# Side-chain recognition between a minibinder and a HEAT repeat protein

The target was a HEAT repeat domain-containing protein from a Clostridiaceae bacterium.

Target sequence: MFRITTEKIEKWKSKNNVDKILKAMNYKDSSIRLAAIKAAGTMKNEQLLNTLILFLRDDPDPTIRLNAAEALGKMGVARSQDHLAYVGENDTDEKVREKAMEATKEIIAKKMQTEE

Starting minibinder sequence: MSRRDRLLFIVLRLAQRYKDLRANPEKIREFFREEGVSDEEVREYLREHREDFVGAFRRFADELERFLREQ

All structures and changes in binding described here were computed by a predictive model, not measured.

## 1. K19Q

The first candidate put glutamine in place of Lys19, a binder loop residue that formed a salt bridge with the target's Asp58. Predicted binding was far weaker than for the starting design, which remained the baseline. The model found no reliable placement for the binder. Glutamine is polar but neutral, so the loss of charge pairing was a plausible cause.

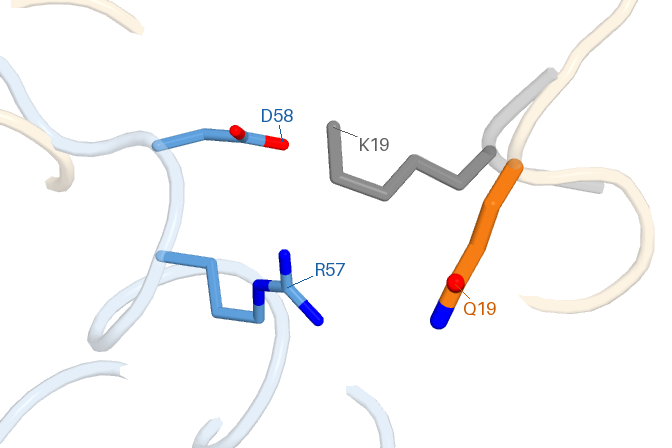
K19Q laid onto the baseline pose near target Arg57 and Asp58, with the old side chain gray, the new one orange and target residues blue. Here and below, any dashes link polar atoms that lie close in one sampled model; only those that persist from model to model count as bonds in the text.

## 2. V54P

Proline replaced the binder's Val54, a loop residue whose backbone hydrogen-bonded to target Asn26 and which lay against Asn26, Lys28 and Arg33. The candidate came out far behind in the prediction, with no dependable binding geometry. Proline lacks an amide hydrogen and restricts the backbone, and either property could have upset the loop's approach to Asn26.

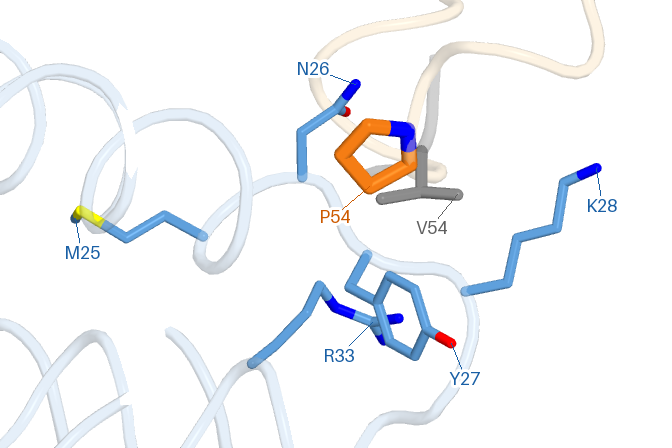
V54P superimposed on the baseline pose, with target residues Met25 through Lys28 and Arg33.

## 3. D5N

Asp5, in the binder's first helix, made a salt bridge with target Lys23 and was changed to its neutral counterpart, asparagine. The mutation was predicted to be tolerated, scarcely altering the result, and the baseline was kept. Asn5 only grazed Lys23, and the binder's Phe9 lost contact with target Leu22. This ion pair apparently contributed little, as is common where water can solvate both partners.

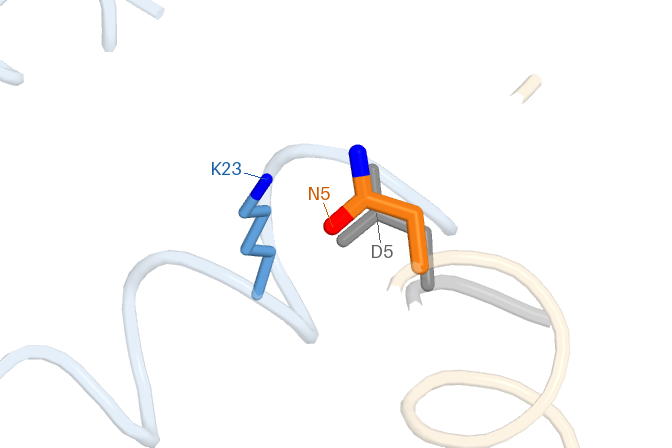
D5N beside the target's Lys23.

## 4. F9W

One turn along the same helix, the binder's Phe9 rested on target Asp19, Leu22 and Lys23. With tryptophan there, the candidate was much less likely to bind, by the model. The binder adopted a different pose, in which Trp9 met the target's Ala85, Gly88, Glu89, Met101 and Thr104. The larger ring may have fitted poorly at the original site, and the new contacts evidently did not compensate.

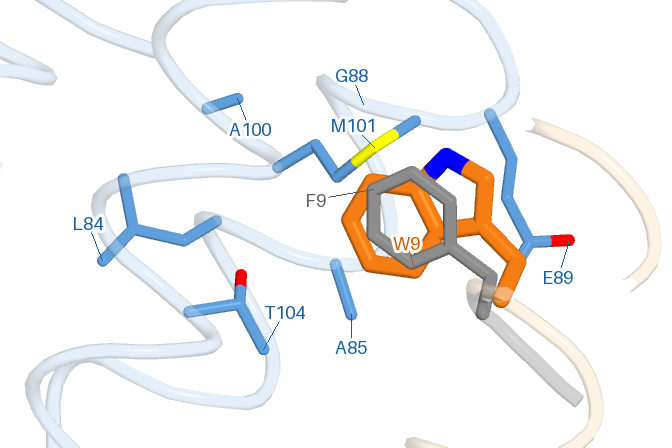
F9W with the old binder laid onto the new pose, near target Ala85, Gly88, Glu89, Met101 and Thr104.

## 5. F57T

Phe57, in the binder's fourth helix, nestled among target Leu22, Asn26, Thr51, Leu54 and Phe55. Replacing it with threonine was predicted to be severely damaging, and no convincing complex emerged. A short, partly polar side chain probably could not cover the largely hydrophobic patch that the phenyl ring had occupied.

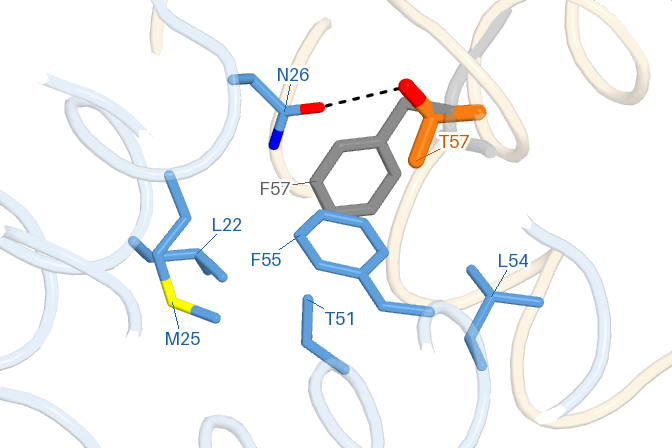
F57T among target Leu22, Met25, Asn26, Thr51, Leu54 and Phe55.

## 6. K19N

This candidate exchanged the binder's Lys19, the salt-bridge partner of target Asp58, for asparagine. It fell far behind the baseline in the prediction, and its position on the target was uncertain. Two neutral amides of different lengths had now behaved alike, suggesting that the site favored lysine's positive charge, its long reach, or both.

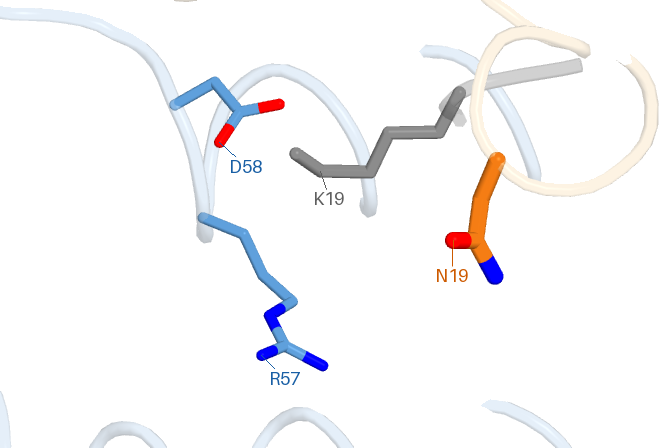
K19N overlaid on the baseline pose, next to target Arg57 and Asp58.

## 7. F53M

Methionine was substituted for Phe53, a binder loop residue that only brushed target Asn26. Predicted binding was much weaker, and the model could not dock the binder with confidence. So marginal a contact did not explain the result. The ring may instead have supported the binder's own structure, holding its neighbors Asp52 and Val54 where their backbones could bond to Asn26.

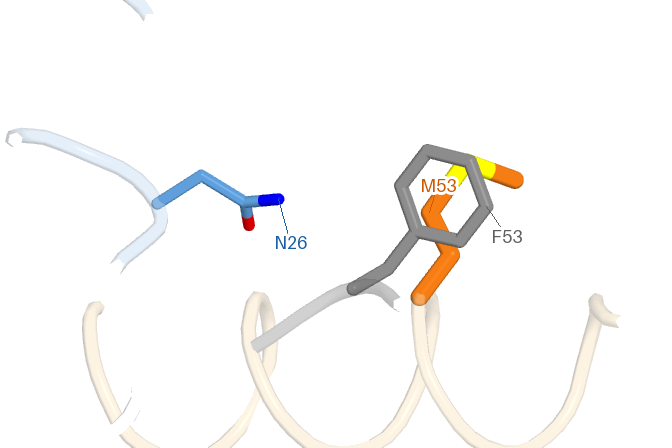
F53M laid onto the baseline pose beside target Asn26.

## 8. L12D

Leu12, in the binder's first helix, lay against target Leu22 and was mutated to aspartate. By the model, the candidate was far less likely to bind, and it had no well-defined pose. A carboxylate is costly to remove from water and offers little to a leucine. Aspartate also favors helices less than leucine does, which may have added to the penalty.

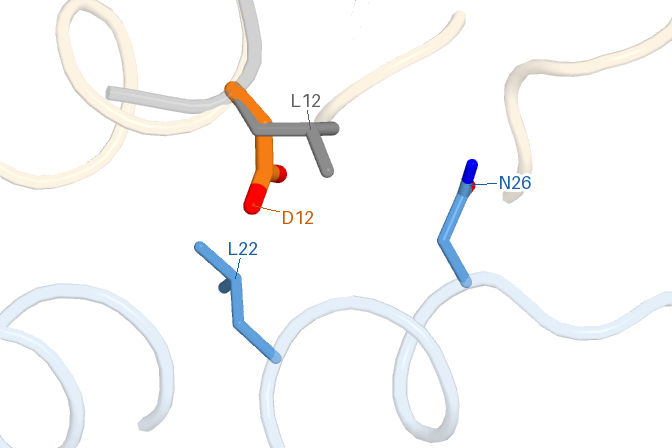
L12D superimposed on the baseline pose, with target Leu22 and Asn26.

## 9. L12W

The binder's Leu12, with its contact to target Leu22, was next replaced by tryptophan. This candidate came out behind in the prediction. Trp12 reached the target's Leu22, Lys23 and Asn26, but the pose shifted and the binder's Phe9 lost its hold on target Asp19 and Leu22. The bulky ring seemed to win its own contacts at the expense of the surrounding fit.

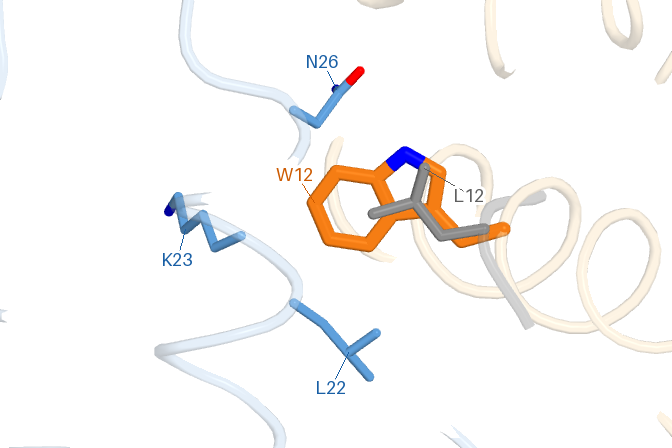
L12W alongside target Leu22, Lys23 and Asn26.

## 10. F57M

Methionine took the place of the binder's Phe57, which had contacted target Leu22, Asn26, Thr51, Leu54 and Phe55. The mutation was predicted to be highly damaging, leaving no trustworthy arrangement of the two proteins. Taken with the threonine result, this suggested that hydrophobicity alone was insufficient and that the patch preferred a broad, rigid aromatic ring.

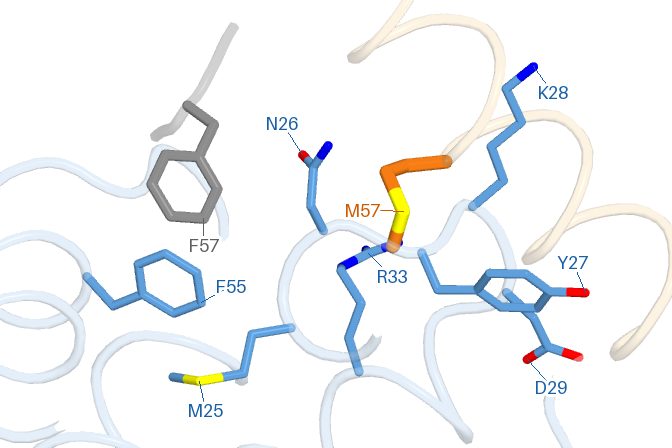
F57M overlaid on the baseline pose, with target Met25 through Asp29, Arg33 and Phe55.

## 11. L12I

Here the binder's Leu12, which touched target Leu22, became its isomer isoleucine. Predicted binding was stronger, and the candidate became the new baseline.

The contacts did not account for the gain. Ile12 made no consistent contact with the target, the binder's Phe9 lost target Leu22, and the binder's Lys19 came close to the like-charged target Arg57. Together with the aspartate and tryptophan results, this hinted that position 12 suited a medium-sized aliphatic residue, perhaps for the way it fitted among its neighbors in the binder.

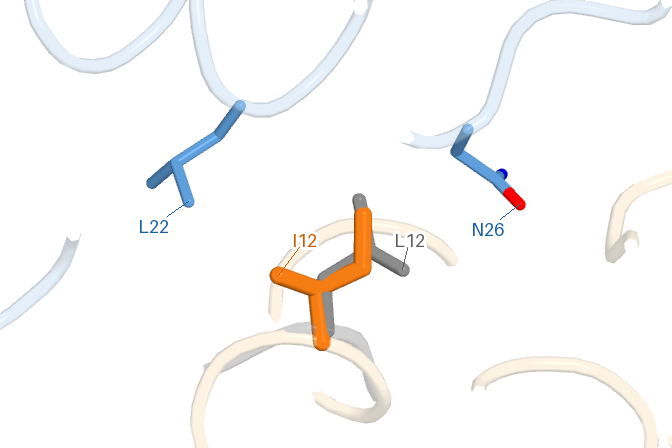
L12I near target Leu22 and Asn26.

## 12. V54T

On the baseline carrying L12I, threonine replaced the binder's Val54, which hydrogen-bonded through its backbone to target Asn26 and rested against Asn26 and Arg33. The mutation was predicted to be advantageous, so the baseline now carried L12I+V54T.

Thr54 kept those contacts and added hydrogen bonding to both the backbone and the side chain of Asn26. The binder's Lys19 also regained its salt bridge with target Asp58. Threonine has nearly the shape of valine, with a hydroxyl in place of one methyl, so it probably satisfied nearby polar groups without disturbing the loop.

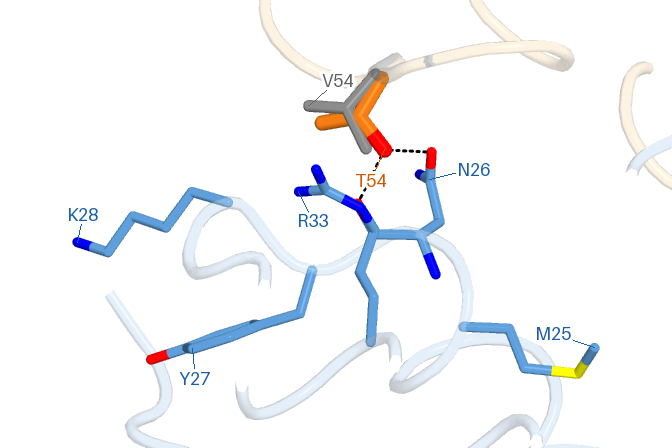
V54T with target residues Met25 through Lys28 and Arg33.

## 13. R59Y

Arg59, in the binder's fourth helix, donated a hydrogen bond to the backbone of target Asp58. The candidate with tyrosine at this position was less likely to bind, by the model, and was set aside. Tyr59 lay against Asp58 without forming that bond. The ring was presumably a poor substitute for a flexible, positively charged donor beside the target's acidic Asp58 and Asp59.

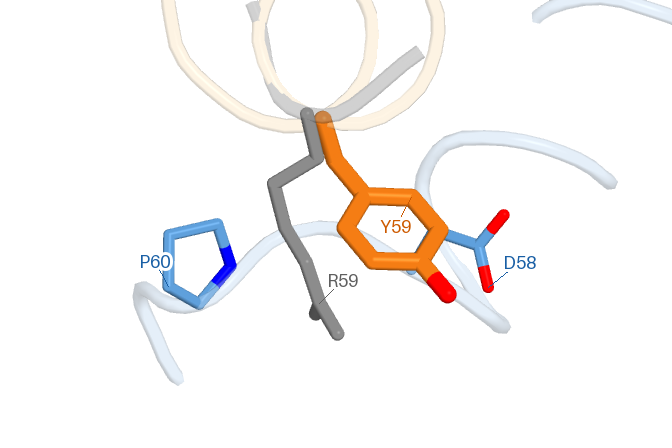
R59Y next to target Asp58 and Pro60.

## 14. F53N

The binder's Phe53, still only in glancing contact with target Asn26, was changed to asparagine. The prediction put this candidate far behind the baseline and gave it no credible binding mode. As with methionine, the direct contact offered no explanation, whereas a structural role for the ring within the binder would fit both results.

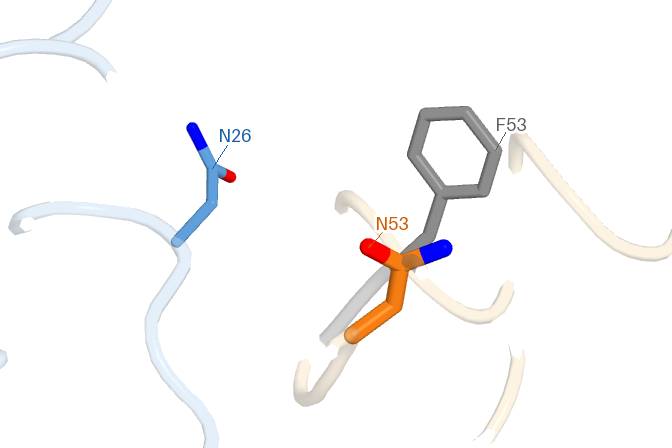
F53N beside target Asn26.

## 15. A56P

Ala56, in the binder's fourth helix, sat against target Leu54, Phe55, Asp58 and Asp59 and made a backbone hydrogen bond to Asp59. Introducing proline made predicted binding much weaker.

Pro56 touched the same residues but lost the hydrogen bond, as expected for a residue without an amide hydrogen. The binder's Asp52 also lost its bond to target Asn26, and Thr54 lost its bond to that residue's backbone. In the binder's first helix, Leu8 gained contact with target Lys23, while Gln16 traded packing against target Gln47 for a bond to its backbone. These gains apparently could not offset the disrupted hydrogen bonds around the loop.

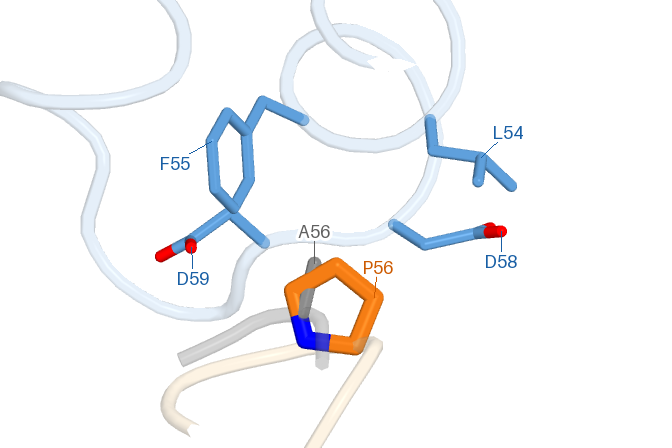
A56P against target Leu54, Phe55, Asp58 and Asp59.

## 16. D52W

Tryptophan replaced Asp52, a binder loop residue that bonded to target Asn26 through its backbone. The mutation was predicted to be damaging, though less so than those at neighboring position 53. The backbone bond survived and Trp52 gained no contacts, so the interface gave no clear reason. A large hydrophobic ring may simply have suited this loop less well than a small polar residue.

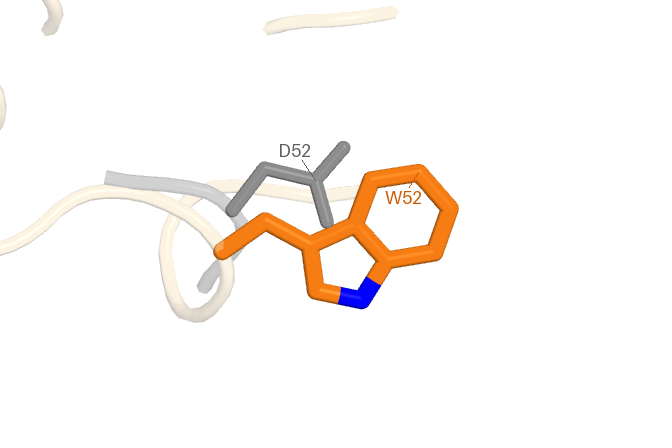
D52W, with no target residue close enough to be drawn.

## 17. T54D

The binder's Thr54, which hydrogen-bonded to target Asn26 and lay against Asn26 and Arg33, was mutated to aspartate. This candidate was far less likely to bind, by the model, which settled on no reliable pose despite the chance of a charge pair with Arg33. Aspartate lacks both threonine's hydroxyl donor and the β-branched shape shared with valine. The site appeared to favor that shape on a backbone free of proline's constraints.

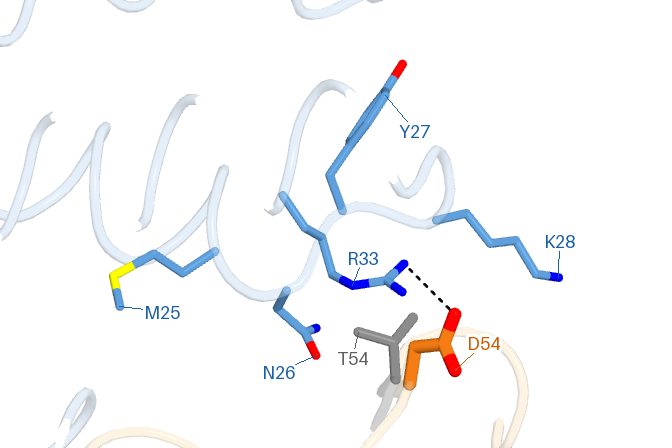
T54D with target residues Met25 through Lys28 and Arg33.

## 18. F53D

Aspartate was placed at the binder's position 53, where phenylalanine just skimmed target Asn26. Predicted binding dropped sharply, and the binder's placement was again unresolved. Hydrophobic, polar and charged replacements had all fared similarly, strengthening the inference that the aromatic ring helped shape the binding loop.

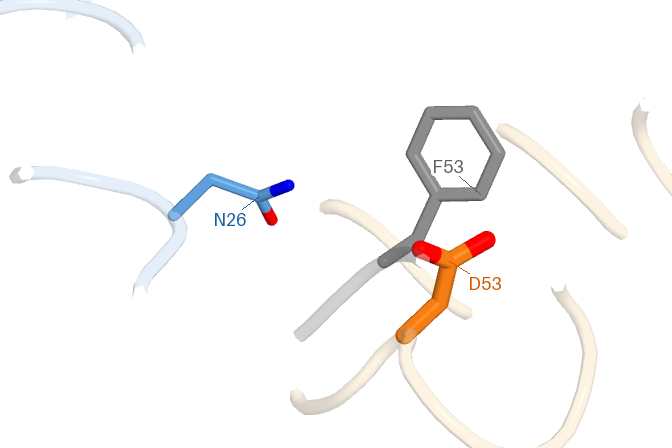
F53D laid onto the baseline pose beside target Asn26.

## 19. Q16H

Gln16, in the binder's first helix, packed against target Gln47 and Asn50 and hydrogen-bonded to Thr51. The histidine candidate came out behind in the prediction and was not retained. His16 kept only the Asn50 contact. The binder's Lys19 lost its salt bridge with target Asp58, although its Arg59 gained contact with target Pro60. The stiffer imidazole probably could not reproduce the reach and bonding geometry of glutamine's amide.

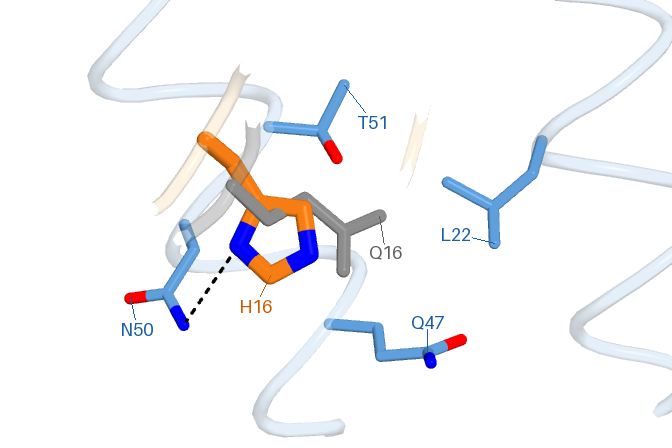
Q16H near target Leu22, Gln47, Asn50 and Thr51.

## What the predictions favored

The best design was candidate 12, carrying L12I+V54T. Its predicted binding was much stronger than that of the starting design, and its interface was modelled with confidence.

Final minibinder sequence: MSRRDRLLFIVIRLAQRYKDLRANPEKIREFFREEGVSDEEVREYLREHREDFTGAFRRFADELERFLREQ

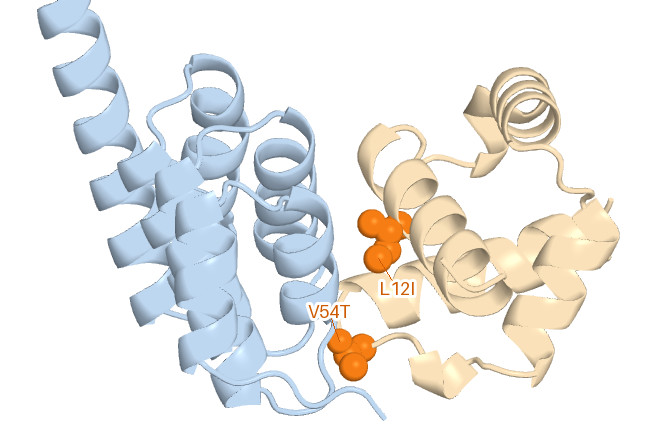
The final complex, with the target pale blue, the binder pale orange and the side chains that differ from the start as orange spheres.

The predictions favored a hydrophobic center bordered by well-placed polar bonds. In the binder, Phe57 and the small Ala56 covered the target's Leu54 and Phe55, with Ala56 also bonding to target Asp59. The binder's loop engaged target Asn26 through the backbones of Asp52 and Thr54, reinforced by threonine's hydroxyl. Around these, the model preferred the binder's long, positive Lys19 and Arg59 near target Asp58, its Gln16 at target Thr51, and its Phe9 over target Asp19 and Leu22.

Contact alone was a poor guide to importance. The binder's Phe53 and Ile12 hardly met the target, yet the predictions favored an aromatic ring at the first and a medium-sized aliphatic residue at the second. Conversely, the charge of the binder's Asp5 appeared dispensable despite its salt bridge.

The changes to avoid in the binder, by these predictions, were proline at 54 or 56, aspartate at 12, 53 or 54, and tryptophan at 9, 12 or 52. Removing the ring at 53 or 57, the positive side chain at 19 or 59, or the amide at 16 was also disfavored. Both predicted gains came from mutations that kept a side chain's size while adjusting its branching or adding a hydroxyl.